Designing a minibinder against the small subunit of assimilatory nitrite reductase

The site on the small subunit of assimilatory nitrite reductase poses a mixed chemical problem. Its strands and loops expose leucine, tyrosine and proline side chains among amides and backbone groups, so a binder has to cover nonpolar surface while replacing the hydrogen bonds that the polar groups would otherwise make with water.

Target sequence: MNWLDICSLDEINPLGSRVVAGPKGDIAIFRAADDQVFALDDRCPHKGGPLSQGLIYGKRVACPLHNWQIELESGEAVAPDQGCAHRHPVRVENGRVLLGLDSVALCA

Starting binder, 63 residues: PISNRIFDLRFQDSGGEEFGINFSPEIAEAQREVLRSVLSEDDAERIYRIMQEMIAEAERLEQ

Co-folded model of the target and the binder:
């Protein structure tokens, strides 16, 4: 696993996001209110809306185009919608946000 | 141009739950109905108007 140092955690507001250009498209990194971070493809599984610009609350983001709600931990759409955004490995180490680009955890 | 700018807004709804949103002017227009799906109607309208006011103020400052 190759870890890419993206930014300081402080550069992502709580309940906010940051977009990173990845090898297969943009990746959204989300910061929850408890400072956990999550990384998903920056496109809603429904019609490709930019999840980074969605409404963030708890551990969810609501897509700005058609209000599909996506669980940040799993990348899965909240019922009754079906689908997922691909997750990317991400972690915080010594205050730095690290993004894994070599493999992707698939949604269920 | 303001059309590519990303704005950042954090807020609480009437029940005290915290929310955050990063938005461009293009996406903010689409957000009105999405806000209503998550928030009460009154909270959604309030937040939508704040978002529009932020964009309008930024446009005035760029002139």
């Amino acid at each position: 696993m190759n870890w890419l140092d993206i930014c300081s955690l402080d550069e992502i507001n709580p309940l906010g996001s940051r977009v990173v250009a990845g090898p297969k498209g943009d990746i959204a990194i989300f910061r929850a209110a408890d400072d956990q971070v999550f990384a998903l493809d920056d496109r809603c599984p429904h019609k490709g809306g930019p999840l980074s610009q969605g409404l963030i609350y708890g551990k969810r983001v609501a897509c700005p185009l058609h209000n599909w709600q996506i669980e940040l931990e799993s990348g899965e759409a909240v019922a009754p919608d079906q689908g997922c955004a691909h997750r990317h490995p991400v972690r915080v180490e010594n205050g730095r946000v690290l993004l894994g680009l070599d493999s992707v955890a698939l949604c269920a | 141009p303001i059309s590519n700018r990303i704005f950042d807004l954090r807020f609480q709804d009437s029940g005290g739950e915290e929310f955050g949103i990063n938005f461009s002017p293009e996406i903010a227009e689409a957000q009105r109905e999405v806000l209503r799906s998550v928030l009460s109607e009154d909270d959604a309208e309030r937040i939508y108007r704040i978002m529009q006011e932020m964009i309008a103020e930024a446009e005035r400052l760029e002139q």

All structures and effects on binding described here come from computation, not from measurement.

In the starting model, the binder's second strand meets the target through a backbone hydrogen bond from Gly20 to target Ile56. Binder Phe11, Phe19, Ile21, Leu35 and Val38 gather around target Leu55, and the first helix runs past target Gln53, Pro64 and Asn67. Each design below mutates the parent, meaning the best binder so far, and is compared with it.

1. I6L, N22T, Q31E and S37N leave predicted affinity about where it was. Binder positions 22, 31 and 37 give up hydrogen bonds to the target's Ser17 backbone, Gln53 backbone and Asn67, respectively, and the first strand loses contact with target Asn13 and Pro14. The contacts do not explain why this costs so little. The starting design remains the parent.

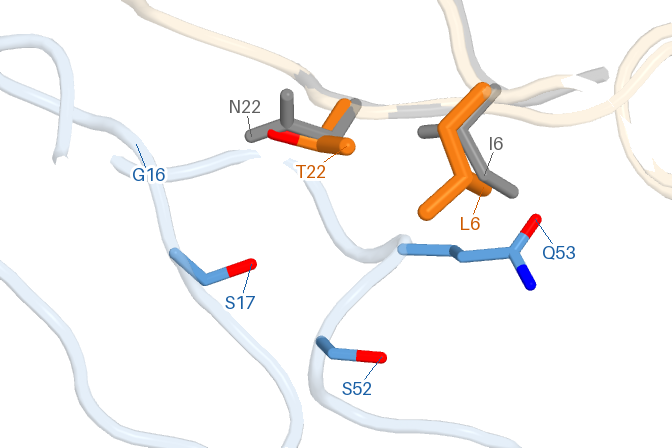
N22T and I6L beside target Gly16, Ser17, Ser52 and Gln53, with old side chains gray, new ones orange and target residues blue. Dashes in these pictures mark polar contacts in a single prediction; the text counts only contacts that most of the models share.

2. E17I, I21N, N22S and S37A bring a large predicted loss, and the binder cannot be placed reliably. In the parent, Ile21 lies against target Leu55, while Asn22 and Ser37 supply hydrogen bonds. Putting an amide into the nonpolar cluster at 21 is a plausible cause, though it is not tested alone.

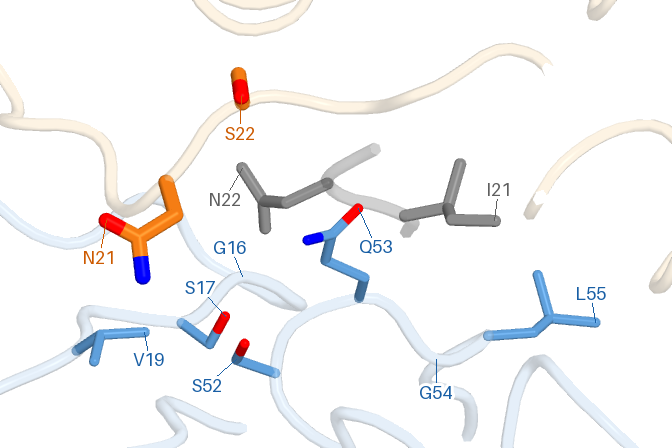
N22S and I21N laid onto the parent's pose, near target Ser17, Gln53, Gly54 and Leu55.

3. With I27Y and V38H, both in the first helix, predicted affinity rises. Binder Tyr27 keeps the contacts with target Pro50 and Gln53 and touches Leu65 in place of Pro64. Binder His38 covers target Leu55 and Tyr57 as valine did, but also reaches Ala62 and Gln69 and hydrogen-bonds to Asn67, which loses its bond to binder Ser37. A flat ring with polar nitrogens seems well suited to this border between nonpolar and amide surface, although either mutation could account for the gain. This design becomes the parent.

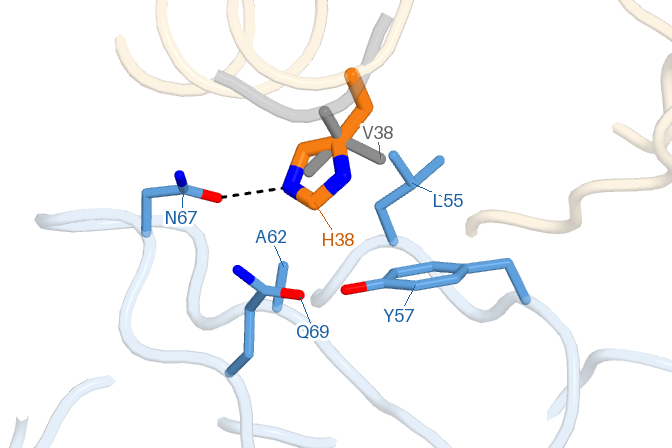
V38H among target Leu55, Tyr57, Ala62, Asn67 and Gln69.

4. I6Y with D8S is expected to reduce affinity. Binder Tyr6 rests on target Gln53, which isoleucine only grazed, but Ser8 lacks the aspartate's hydrogen bond and packing with target Asn13. Binder Arg10 also leaves target Pro14, so the new loop contact may not repay what the first strand loses.

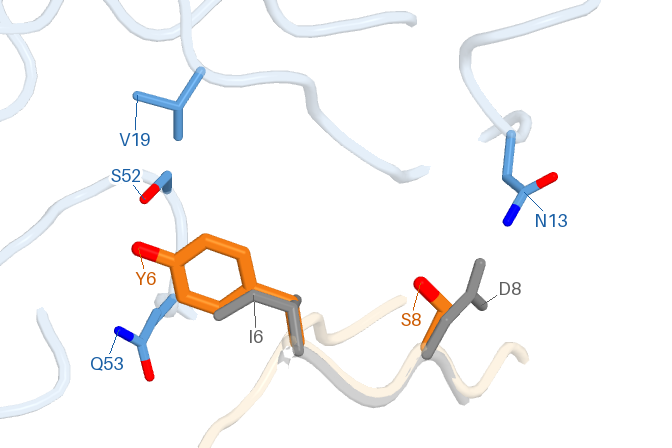
I6Y and D8S with target Asn13, Val19, Ser52 and Gln53.

5. The design carrying R10L, F19H, G20W and H38E is far inferior by the score. It yields no dependable model of the complex, so any explanation rests on the parent. Tryptophan may crowd the backbone pairing with target Ile56, and glutamate would bring a charge against target Leu55 and Tyr57.

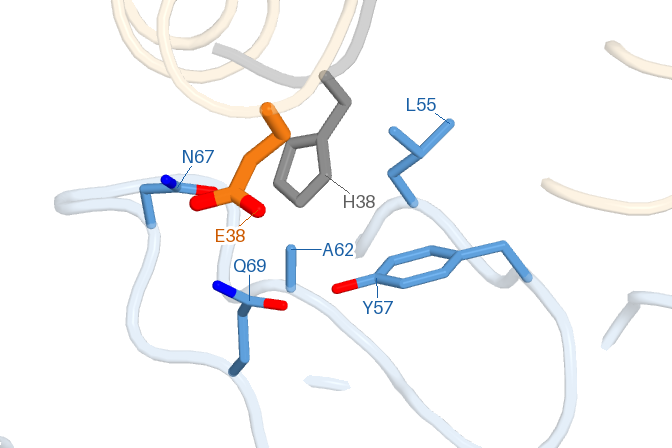
H38E superimposed on the parent's pose, with target Leu55, Tyr57, Asn67 and Gln69.

6. F11R, G20P, F23R and S24Q make predicted affinity fall steeply, leaving the binding mode uncertain. Proline has no backbone NH and fits poorly in a strand, so it could disrupt pairing with target Ile56. The design also replaces binder Phe11, which covers target Leu55, and binder Ser24, which hydrogen-bonds to target Gln53.

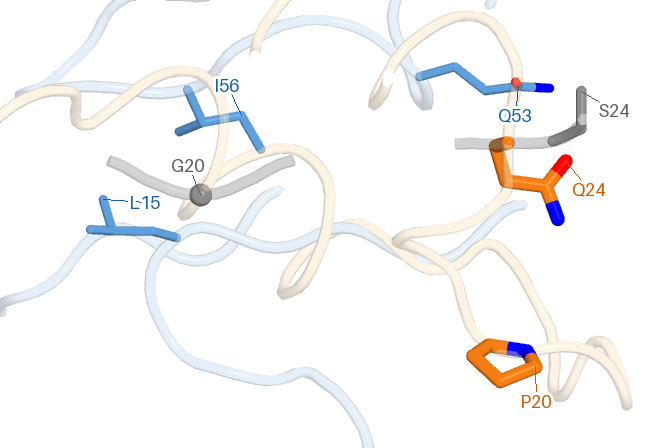
G20P and S24Q laid onto the parent's pose, beside target Leu15, Gln53 and Ile56.

7. F19M and V34I give a large predicted loss, with no trustworthy placement of the binder. The parent's Phe19 lies on target Leu55 and Tyr57, and its Val34 on target Leu55, Pro64 and Asn67. Both replacements are still nonpolar, which suggests that shape matters here: the ring may be needed, or the extra carbon at 34 may not fit.

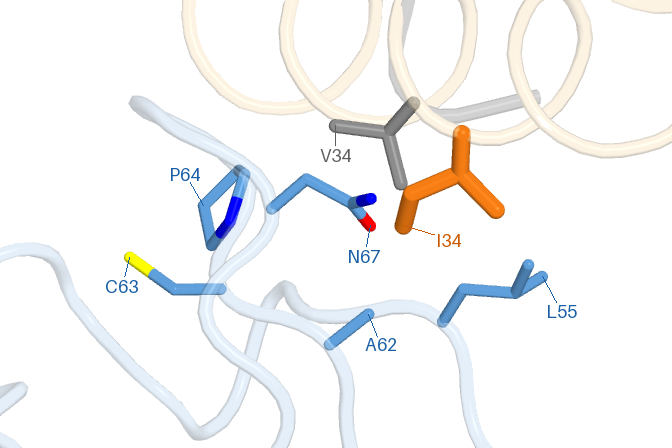
V34I superimposed on the parent's pose, with target Leu55, Ala62, Pro64 and Asn67.

8. R10E and H38V are expected to reduce affinity greatly. No reliable complex emerges. Valine cannot make the histidine's hydrogen bond to target Asn67, and glutamate reverses the charge of a side chain that lay against target Pro14. Since the starting binder docks with Val38, the charge reversal may well contribute.

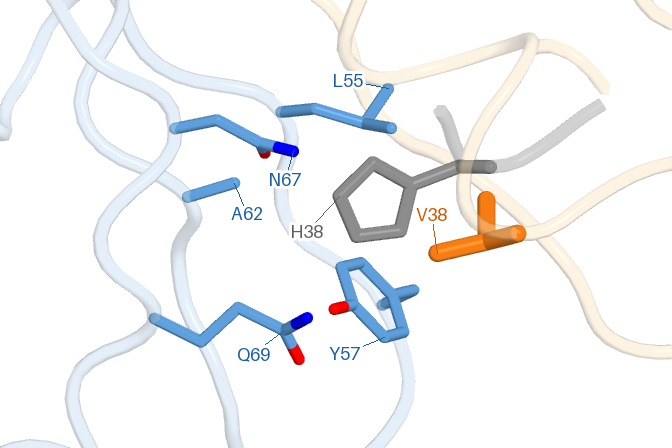
H38V with target Leu55, Tyr57, Ala62, Asn67 and Gln69.

9. Predicted affinity falls with N22S and H38S. Binder Ser22 preserves the hydrogen bond to the backbone of target Ser17, but Ser38 scarcely reaches target Leu55 and Asn67. The lost packing and hydrogen bond at 38 are the likelier cause, and a new contact between binder Ile21 and target Gly54 does not make up the difference.

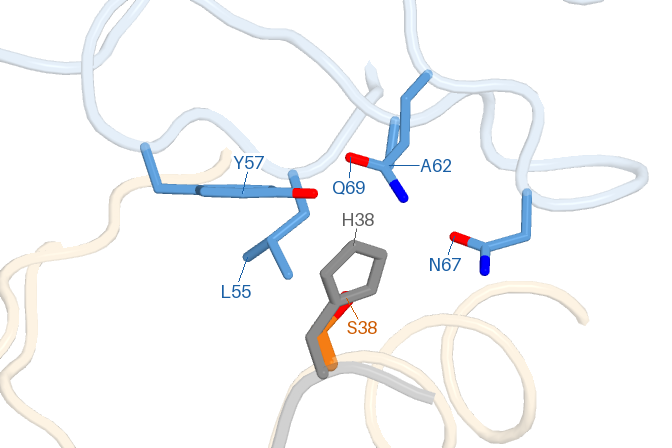
H38S facing target Leu55, Tyr57, Ala62, Asn67 and Gln69.

10. F19Y and A30G produce a predicted gain. Binder Tyr19 sits on target Leu55 and Tyr57 as phenylalanine did, and position 30 only brushes target Pro64 before and after. Binder Ile21 gains contact with target Gly54, perhaps through a small shift in seating, but the contacts do not clearly explain the improvement. Both mutations pass into the new parent.

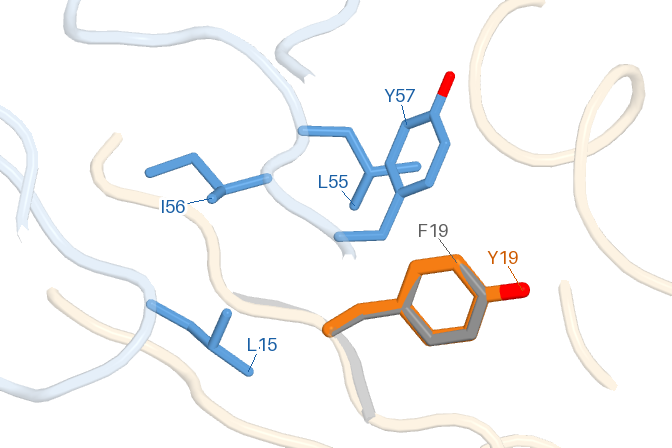
F19Y beside target Leu15, Leu55, Ile56 and Tyr57.

11. Combining D8P and R32M gives a design inferior by the score. Binder Pro8 loses the aspartate's hold on target Asn13, while position 32 makes no lasting target contact in either form. Binder Asn22 adds hydrogen bonds to target Ser17 and Ser52, but the backbone of binder Ser24 releases target Gln53, and binder Gln31 leaves target Pro64. These scattered changes cannot be assigned to one mutation.

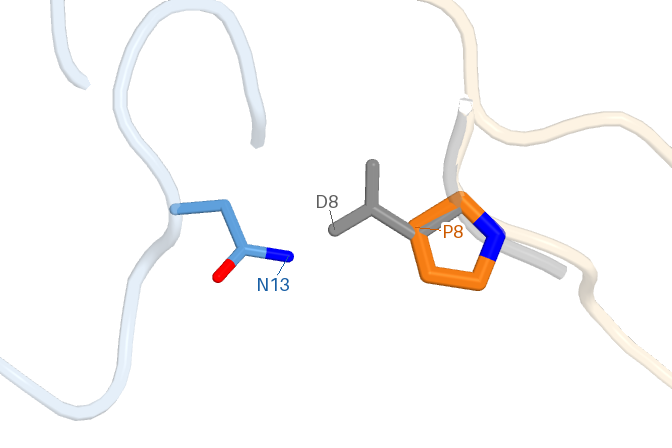
D8P next to target Asn13.

12. G20Y and H38Q lead to a large predicted loss. Binder Tyr20 reaches target Asn13, Leu15 and Gly16, but its backbone bond to Ile56 is gone, as are the hydrogen bonds from binder Asp8 and Asn22. Binder Gln38 still covers target Leu55 and Tyr57, without bonding to Asn67. The bulky ring at 20 appears to win its contacts at the expense of strand pairing.

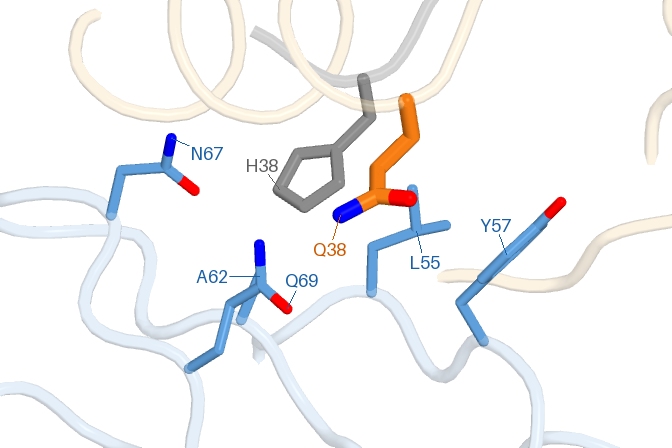
H38Q among target Leu55, Tyr57, Ala62, Asn67 and Gln69.

13. With E18M, Y19E, N22M and F23M, all in the second strand, predicted affinity falls sharply. The model settles on no credible arrangement. Binder positions 18 and 23 had little target contact, so suspicion falls on the charge replacing the ring over target Leu55 and Tyr57, and on the loss of the amide that bonded to target Ser17.

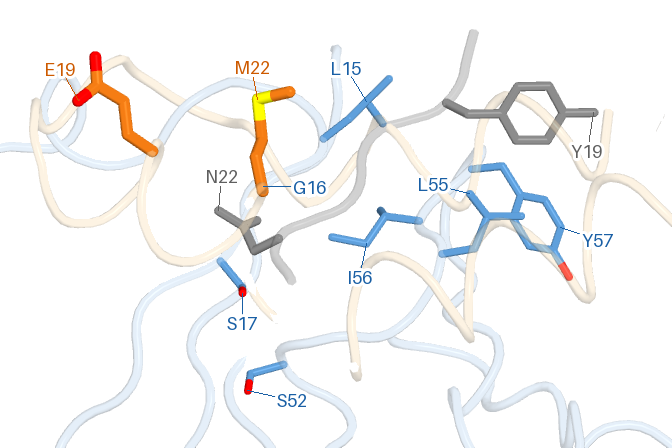
N22M and Y19E laid onto the parent's pose, near target Ser17, Ser52, Leu55 and Tyr57.

14. F23D plus Y27Q is far inferior by the score. Binder Gln27 stays on target Pro50 and Gln53 and exchanges Leu65 for Pro64. Binder Arg5 gains a bond to the backbone of target Ser17, but binder Ile21, Ser24 and Leu35 each lose an interaction. Position 23 hardly meets the target in either form, so any harm from aspartate may act through the binder's own fold.

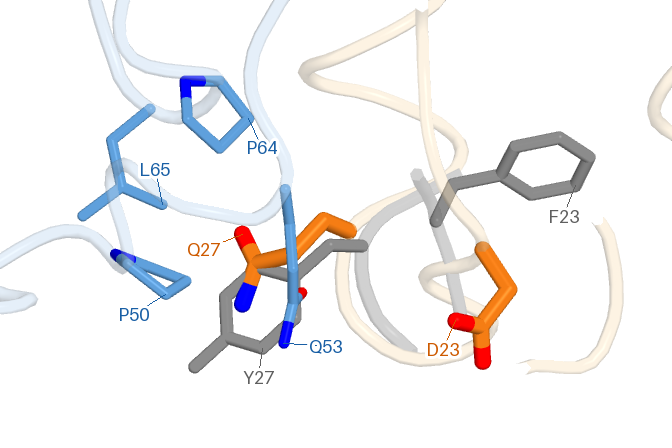
Y27Q and F23D with target Pro50, Gln53, Pro64 and Leu65.

15. Y27H and H38V are expected to reduce affinity substantially. Binder His27 adds a hydrogen bond to target Gln53 but no longer reaches Leu65. Binder Val38 retains only target Leu55 and Tyr57, forfeiting the Asn67 bond. Both side chains are smaller than before, and the reduced coverage probably outweighs the new polar contact.

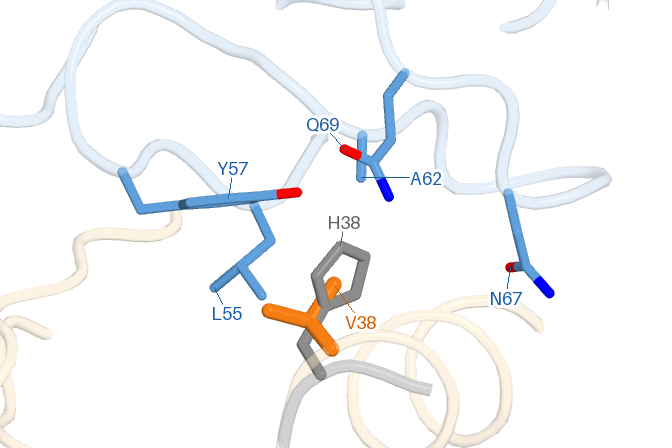
H38V beside target Leu55, Tyr57, Ala62, Asn67 and Gln69.

16. Y19F and S37R result in a predicted loss. The ring at binder 19 keeps its partners, but binder Ile21 leaves target Gly54. Binder Arg37 merely leans on target Asn67, to which Ser37 hydrogen-bonds in the current parent. Either missing hydroxyl could matter.

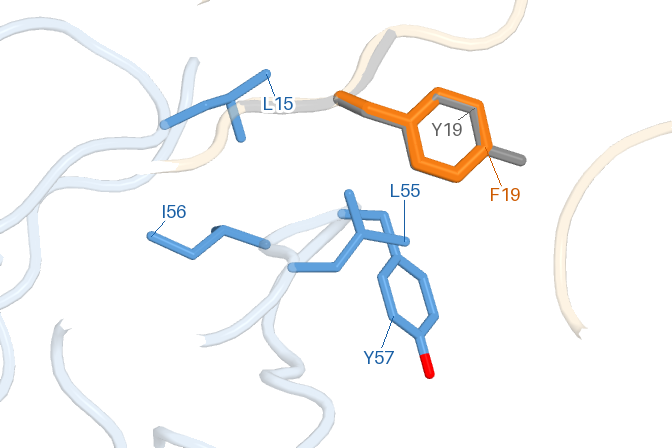
Y19F with target Leu15, Leu55, Ile56 and Tyr57.

17. Predicted affinity falls a long way with I6T and V34R. Binder position 6 remains at the fringe of target Gln53. Binder Arg34 hydrogen-bonds to the backbone of target Pro64 and Leu65, but both it and binder Leu35 lose contact with target Leu55. The new bonds seem a poor exchange for uncovering that leucine.

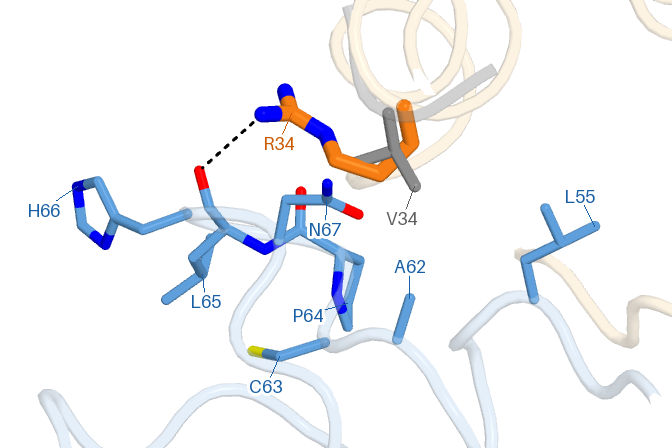
V34R near target Leu55, Pro64, Leu65 and Asn67.

18. R10I, E18F, N22Q and Y27L make a design that is inferior by the score. Binder Ile10 still touches target Pro14, Phe18 remains peripheral, and Gln22 extends the hydrogen bonding to the target's Ser17 side chain and Ser52 backbone. However, binder Leu27 falls short of target Leu65, and binder Asp8 and Ile21 lose packing. Once again, added hydrogen bonds may not offset lost surface contact.

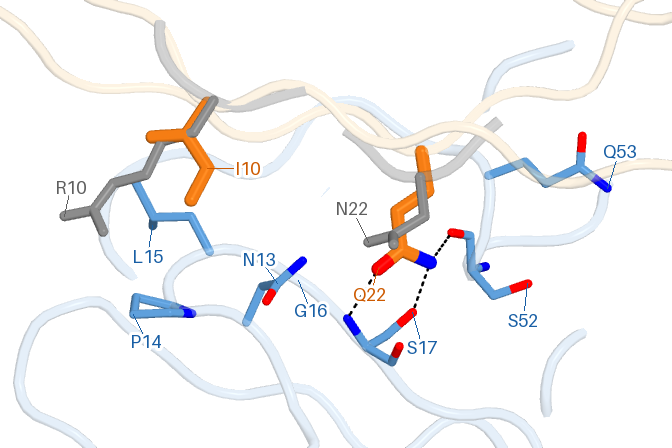
N22Q and R10I with target Asn13, Pro14, Gly16, Ser17 and Ser52.

19. D8P, Q12E, I21M and Q31L are expected to enhance affinity. Binder Leu31 gives up a hydrogen bond to the backbone of target Gln53 and lies against Gly54 as well as Pro64, a surface that plausibly suits a nonpolar side chain. Binder Met21 keeps target Leu55 but not Gly54, and binder Ile6 now rests on target Gln53. Binder Glu12 has no persistent target contact, and Pro8 loses the bond to target Asn13. D8P also appears in the inferior design 11, so the benefit may lie with its companions, though none is isolated. All four mutations are kept.

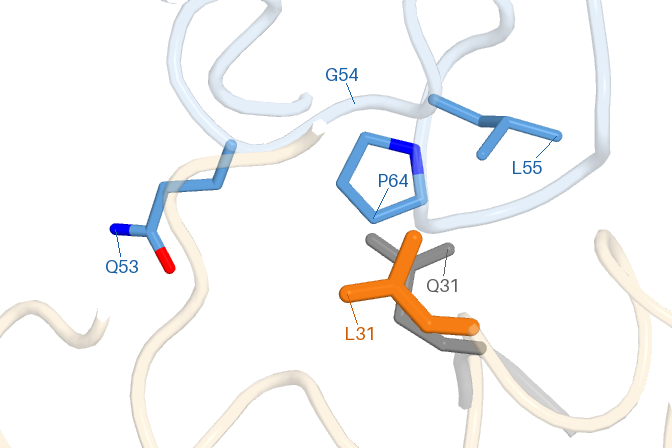
Q31L against target Gln53, Gly54, Leu55 and Pro64.

Design 19 is the best overall, far superior to the start by the score and with a confidently modelled interface. It carries D8P, Q12E, F19Y, I21M, I27Y, A30G, Q31L and V38H.

Final sequence: PISNRIFPLRFEDSGGEEYGMNFSPEYAEGLREVLRSHLSEDDAERIYRIMQEMIAEAERLEQ

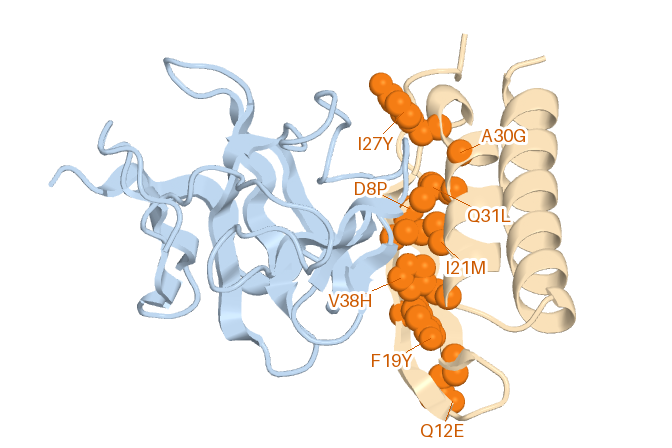
The whole final complex, with the target pale blue, the binder pale orange and side chains that differ from the start as orange spheres.

The predictions favor a binder that encloses target Leu55 with well-fitted, mostly nonpolar side chains: Phe11, an aromatic ring at 19, methionine or isoleucine at 21, Val34 and Leu35. Along the binder's helix they favor tyrosine at 27, spanning target Pro50, Gln53, Pro64 and Leu65; leucine at 31, over target Gly54 and Pro64; and histidine at 38, which combines packing on target Leu55 and Tyr57 with a hydrogen bond to Asn67. The other polar anchors are binder Gly20, paired with the backbone of target Ile56, binder Asn22, bonded to the backbone of target Ser17, and binder Ser24, bonded to target Gln53. The hydrogen bond to target Asn13 appears dispensable.

The predictions disfavor bulk or proline at binder position 20, charged side chains around target Leu55, smaller residues at binder 27 and 38, and extra hydrogen bonds gained at the cost of packing. Because every design changes several residues at once, these preferences are inferred from combinations, and they are best supported at repeatedly varied positions such as 20, 27 and 38.